Q: The target is a DUF6979 family protein from Chromobacterium: MQQSRLEAIELYKTGTPLPEAWHLAAIKIFSQKQQASIEKGCPKSAFLGLASAGKIKGIPKGNYTKSEDNKNYALTALEIITNNPLLASDAKLLWKLVMNGVEKSHNQQMDVVITLWNAKKFSHQ

The starting minibinder is: SSELEQQIEALQAKLAAAMAEFEAAMEEHADDAKFPRYFYNDDDDDDPDAGLTPEQREEYQKILQMWLEIMLLALELIDLLEERDQ

Computed backbone of the complex, before any changes:
């Protein structure tokens, strides 16, 4: 358990962003089946997509995820909340607005955006 | 400054405690086949809430919030480390 914490800090010192470094260290603890699921997570991709676009304070713009869809969902949600902050309390409604009539299951991407917004972690806040 | 170093050390301890709590929760679900689908699902055709009781959904949501808290603490730590480096 302390092993994952130490590995995340060591990866940060080598220039890997801390959230990604922690995620990579945690992968070493879990089974091979859970490892594959961890690498595909929509909440992870939403977070990394926001970071890739330079929207998160303290994380330089970069290329931290291959998921264009989850990145775009998170960026659209951020724009919507910026124009109407009251939506930062309603993940289901926010997801409906991001989907704009498309039927698709919500996989916690809005929870990530809302949590970061309420904690004032976006650069423009 | 000595005050900034104390803040960094306190935050590192808080982050370590949060990571330990999250790791314990994840290990508690190591044999739970539904949990990776909920927490790490990126399949657009799959509903991560399907087949979950309200109690399971609440439990899994709590673990997601632990992960998000770790991310928030990490972001704060990055801010303090950058301040120390000027």
């Amino acid at each position: 358990m302390q092993q994952s914490r130490l590995e995340a800090i060591e990866l940060y010192k080598t220039g890997t962003p801390l959230p990604e470094a922690w995620h990579l260290a945690a992968i070493k603890i879990f089974s091979q089946k859970q490892q594959a699921s961890i690498e595909k997570g929509c909440p992870k991709s939403a977070f990394l997509g926001l970071a890739s676009a330079g929207k998160i304070k303290g994380i330089p713009k970069g290329n931290y995820t291959k998921s264009e869809d989850n990145k775009n969902y998170a960026l659209t949600a951020l724009e919507i909340i910026t124009n109407n902050p009251l939506l930062a309390s309603d993940a289901k409604l926010l997801w409906k607005l991001v989907m704009n009539g498309v039927e698709k299951s919500h996989n916690q991407q809005m929870d990530v955006v809302i949590t970061l917004w309420n904690a004032k972690k976006f650069s423009h806040q | 400054s000595s005050e900034l170093e104390q803040q960094i050390e306190a935050l590192q301890a808080k982050l370590a405690a949060a990571m330990a709590e999250f790791e314990a929760a994840m290990e508690e679900h190591a044999d739970d086949a539904k949990f990776p689908r909920y927490f790490y699902n990126d399949d657009d055709d799959d509903d991560p809430d399907a087949g979950l009781t309200p109690e399971q959904r609440e439990e899994y949501q709590k673990i997601l919030q632990m992960w998000l808290e770790i991310m928030l603490l990490a972001l704060e730590l990055i801010d303090l480390l950058e301040e120390r480096d000027q």

A: All structures and changes in binding described here are computed predictions rather than measurements.

Q: What does A33P do to the binder?

A: A33 lies in a loop and has no steady contact with the target. The variant is superior to the starting design by the score and becomes the baseline. Proline makes no steady contact either, although binder M71 gains target L116 and some contacts elsewhere lapse. Its ring may help by restricting the loop's backbone.

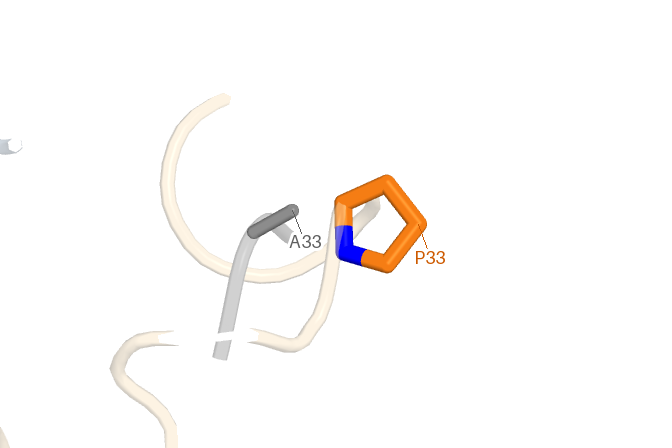
A33P, with the old side chain gray and the new one orange; target residues, blue in close-ups, are too distant to appear here. Throughout, dashed lines are the polar contacts of just the one model drawn; some don't hold up in repeat predictions, and the text doesn't count them.

Q: With P33 in place, what about N41S?

A: This loop asparagine rests against target N107 and hydrogen bonds to it. The mutation is predicted to be neutral, so the baseline stands. Serine only grazes target K40, suggesting that the bond to N107 is dispensable.

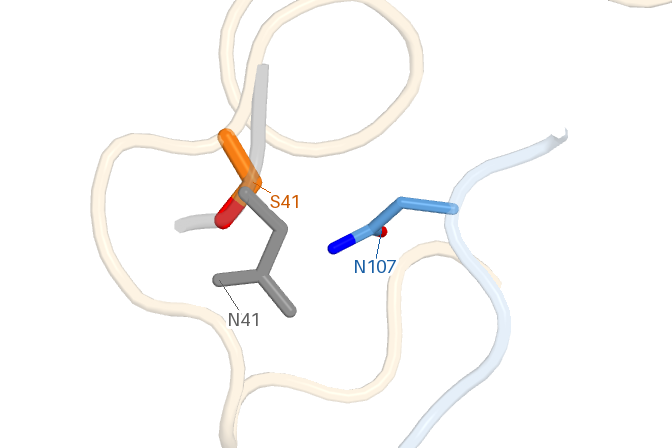
N41S beside target N107.

Q: How does I78E fare?

A: I78, in helix 3, lies against target L18. The variant is far inferior by the score. Glutamate still reaches L18, but the binder shifts, and its M71 loses target L116. A charge probably suits this nonpolar neighbor poorly.

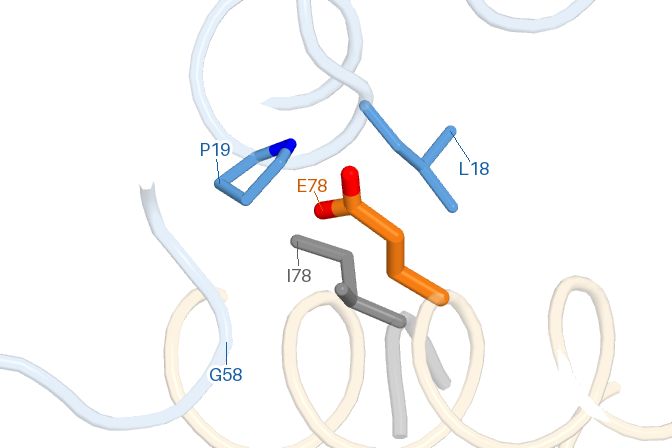
I78E with target L18, P19 and G58.

Q: And L68H?

A: L68 presses from helix 3 onto target V112 and T115. Histidine here is predicted to be strongly deleterious. It meets target D111 and hydrogen bonds to T115, but leaves V112. The new bond apparently cannot make up for leucine's hydrophobic fit.

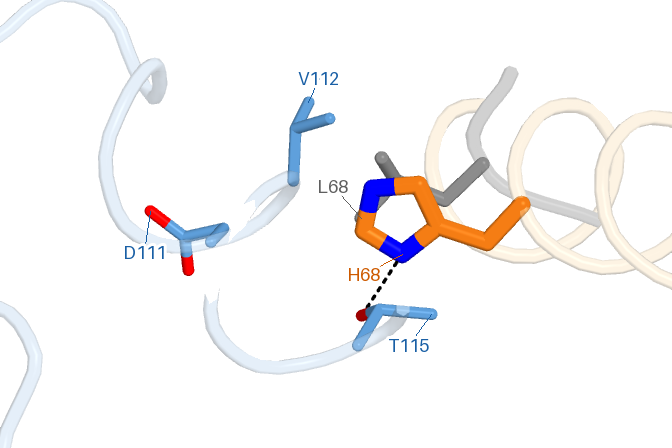
L68H with target D111, V112 and T115.

Q: What happens with L64E?

A: L64, also in helix 3, sits against target Q108 and D111. By the score, the variant is much inferior to the baseline. Glutamate keeps only Q108, the binder moves, and its L72 loses target A119 and K121. Repulsion from D111 may add to the cost of removing leucine.

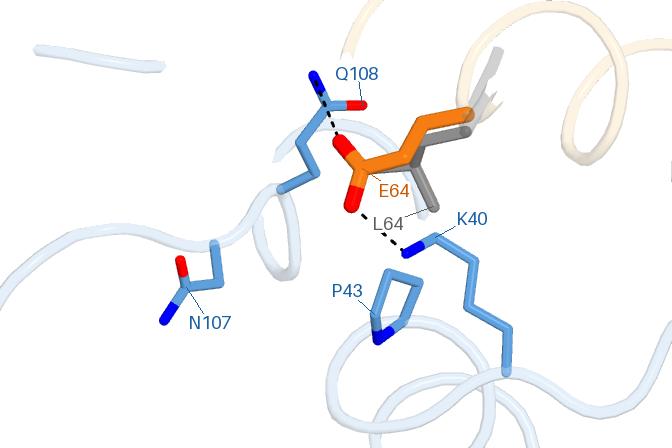
L64E near target K40, P43, N107 and Q108, with the old binder overlaid on the new pose.

Q: What about Y38E?

A: Y38, in helix 2, only brushes target Q108. The predicted effect is neutral, and tyrosine stays. The binder shifts, leaving glutamate in faint contact with target G41 and C42. There was probably little packing to lose at this position.

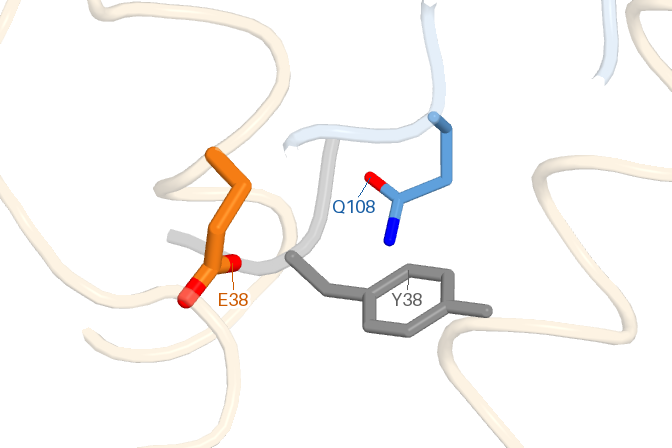
Y38E beside target Q108.

Q: How does Q61I compare?

A: Q61, in helix 3, makes glancing contact with target D111. The mutation is predicted to be highly deleterious. Isoleucine touches D111 just as lightly, so the local contacts don't explain the result. The binder does shift, however, and its M71 and L72 lose contacts with target T115, L116 and A119.

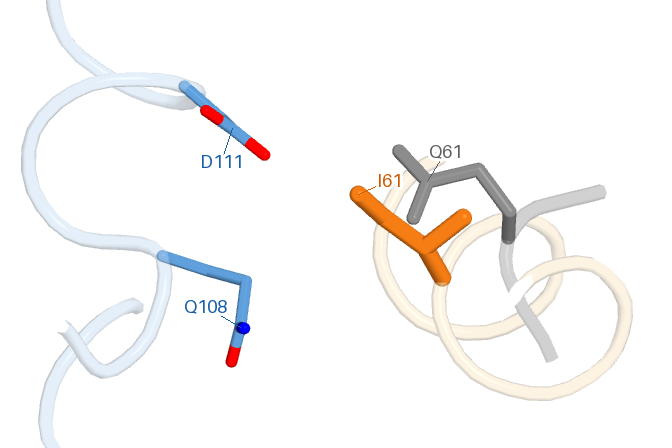
Q61I with target Q108 and D111.

Q: What does D43L do?

A: Loop residue D43 lies near the like charge of target D69 and has a backbone hydrogen bond with target K104. The score places this variant far below the baseline. Leucine finds no lasting partner on the target. Aspartate may support a loop shape that matters more than relieving the repulsion.

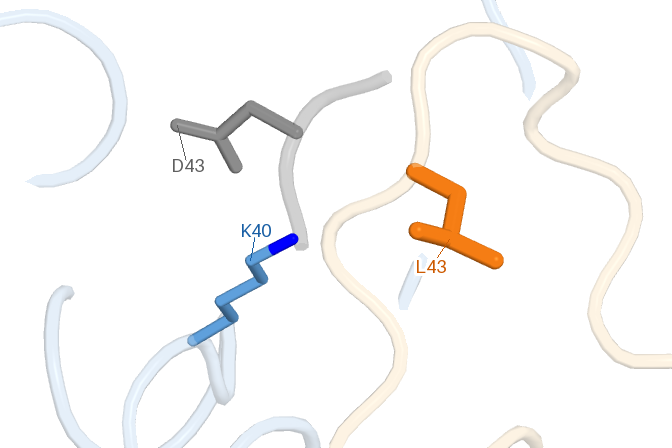
D43L near target K40, with the old binder overlaid on the new pose.

Q: And I78V?

A: This shortens the helix 3 isoleucine that contacts target L18. The variant is far inferior by the score, and its placement on the target is too uncertain to read contacts from. Since glutamate also fares badly, isoleucine's size and shape may matter as well as its hydrophobicity.

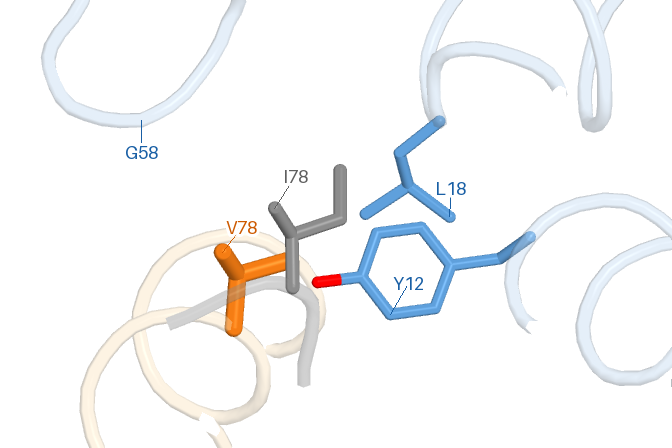
I78V with target Y12, L18 and G58.

Q: What comes of D47E?

A: D47 is a loop residue that skims target S105. Lengthening it is predicted to be strongly deleterious. Glutamate skims S105 too, while contacts elsewhere disappear, including that of binder L64 with target D111. Nothing at the mutated site accounts for so large an effect.

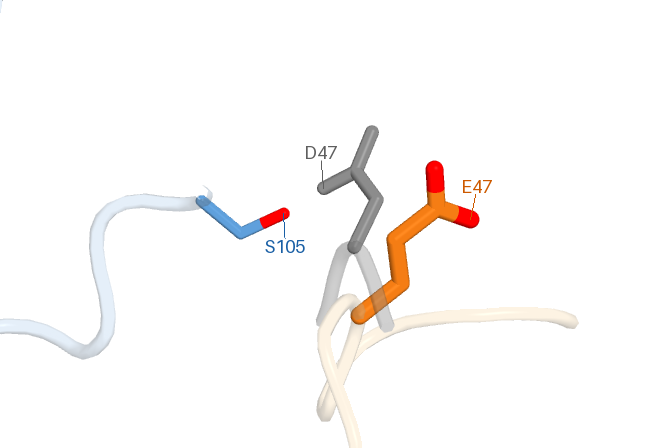
D47E beside target S105.

Q: How about L75Q?

A: L75, in helix 3, nestles among target F47, I56, I59 and K121. Glutamine is greatly inferior by the score. No reliable arrangement of the complex emerges, but a polar amide would plausibly be costly to bury in this largely hydrophobic pocket.

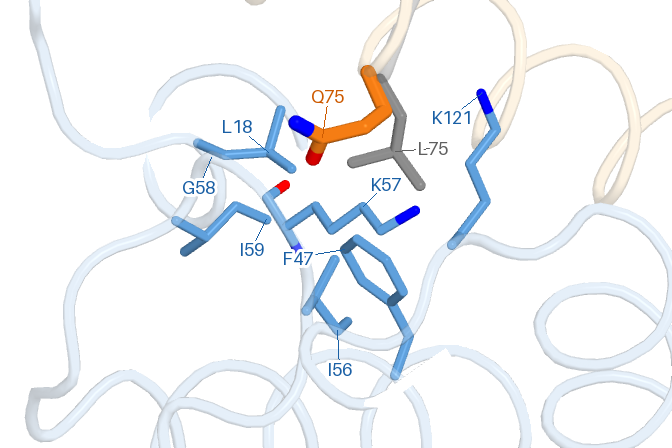
L75Q overlaid on the earlier pose, with target L18, F47, I56, K57, G58, I59 and K121.

Q: What is the effect of L72A?

A: L72 extends from helix 3 to target T115, A119 and K121. The prediction is strongly deleterious, and the binder cannot be placed with confidence. Alanine is presumably too short to cover the surface that leucine spans.

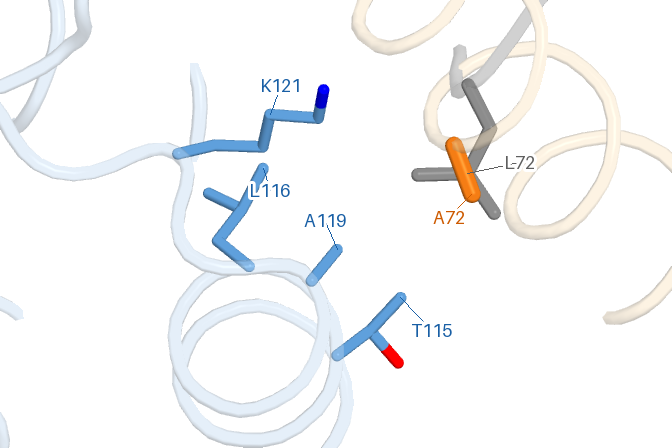
L72A with target T115, L116, A119 and K121.

Q: And F39D?

A: F39, in helix 2, lightly touches target G41 and P43. The variant is about level with the baseline by the score and is not kept. In a shifted pose, D39 has a backbone hydrogen bond with target N107, and binder D79 forms a salt bridge with target K121. These gains may offset lost contacts with target W22, F30 and K33.

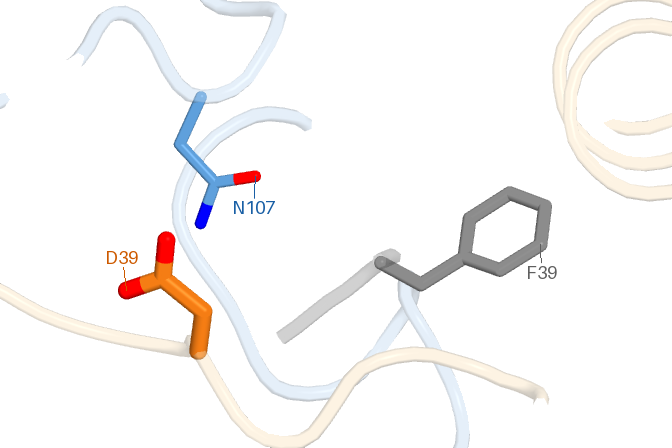
F39D near target N107, with the old binder overlaid on the new pose.

Q: What happens with Y40K?

A: Loop residue Y40 leans on target S37, I38 and G41. The mutation is predicted to be beneficial and joins A33P in the baseline. The new lysine only grazes the target's K40, G41, C42 and N107, while binder Y38 settles onto target Q108. Removing the ring may let neighboring residues sit better, though the lysine's own contacts offer no clear explanation.

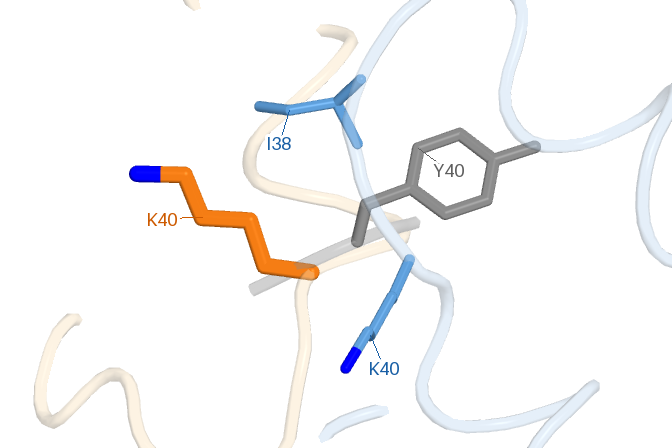
Y40K near target I38 and K40, with the old binder overlaid on the new pose.

Q: On that baseline, how does L64V do?

A: L64 still rests on target Q108 and D111. Valine is far inferior by the score. It keeps Q108 but trades D111 for target P43, and binder M71 loses target T115. Both replacements at this position give up D111, which suggests that leucine's shape matters. Valine is also less suited to a helix.

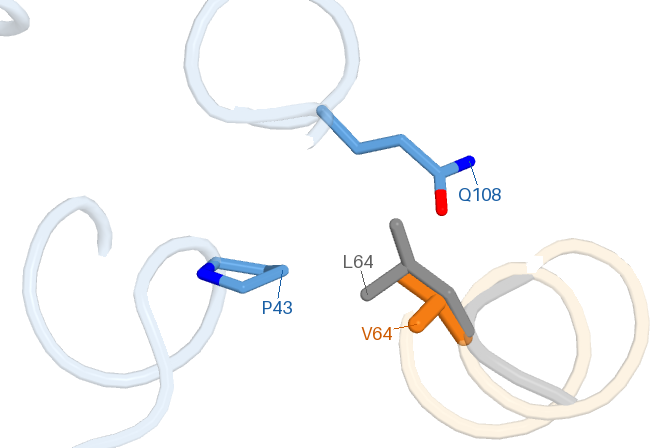
L64V near target P43 and Q108, with the old binder overlaid on the new pose.

Q: What about L75A?

A: L75 occupies the pocket formed by target F47, I56, I59 and K121. Trimming it is predicted to be severely deleterious. Alanine reaches only I59, the binder shifts, and its M71 and L72 both lose target T115. Together with L75Q, this implies that the pocket needs a side chain that is both bulky and nonpolar.

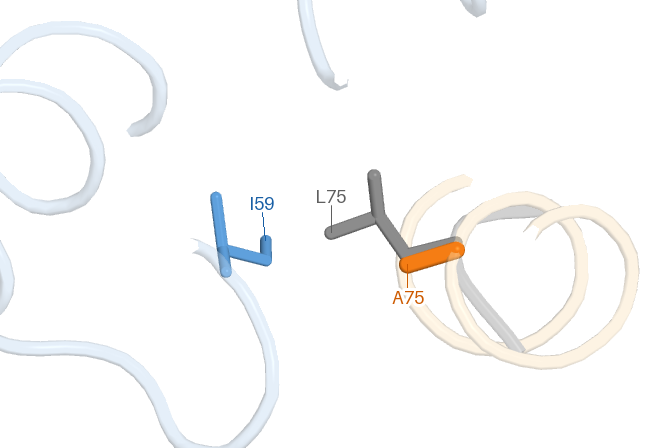
L75A near target I59, with the old binder overlaid on the new pose.

Q: Which design is best overall?

A: A33P+Y40K is far superior to the starting design by the score, and its interface is predicted with confidence. Its sequence is: SSELEQQIEALQAKLAAAMAEFEAAMEEHADDPKFPRYFKNDDDDDDPDAGLTPEQREEYQKILQMWLEIMLLALELIDLLEERDQ

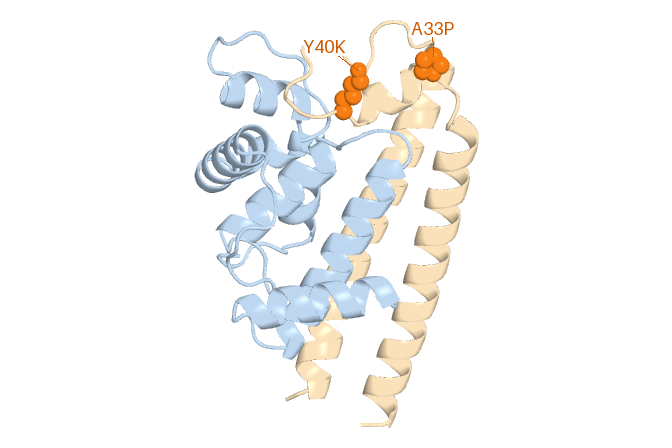
The final complex, with the target pale blue, the binder pale orange and the side chains of A33P+Y40K as orange spheres.

Q: What does this target want from a binder?

A: The predictions favor a helix with a face of large hydrophobic side chains. Binder L64 and L68 cover target Q108, D111, V112 and T115, binder L72 reaches target A119 and K121, and binder L75 fills the pocket at target F47, I56 and I59. Leucine is strongly preferred to every smaller or more polar replacement tried at these positions. Binder W67, against target F30, P43 and K44, and binder M71, against target F47, T115 and L116, complete that face, although no variant tests them.

The predictions also favor keeping binder I78, Q61, D43 and D47 despite their modest contacts, so a lightly engaged residue is not necessarily free to change. Binder positions 38, 39 and 41 tolerate the polar replacements tried, and the loops do better with proline at 33 and lysine at 40. The main thing to avoid is shrinking the hydrophobic side chains of helix 3 or replacing them with polar or charged ones.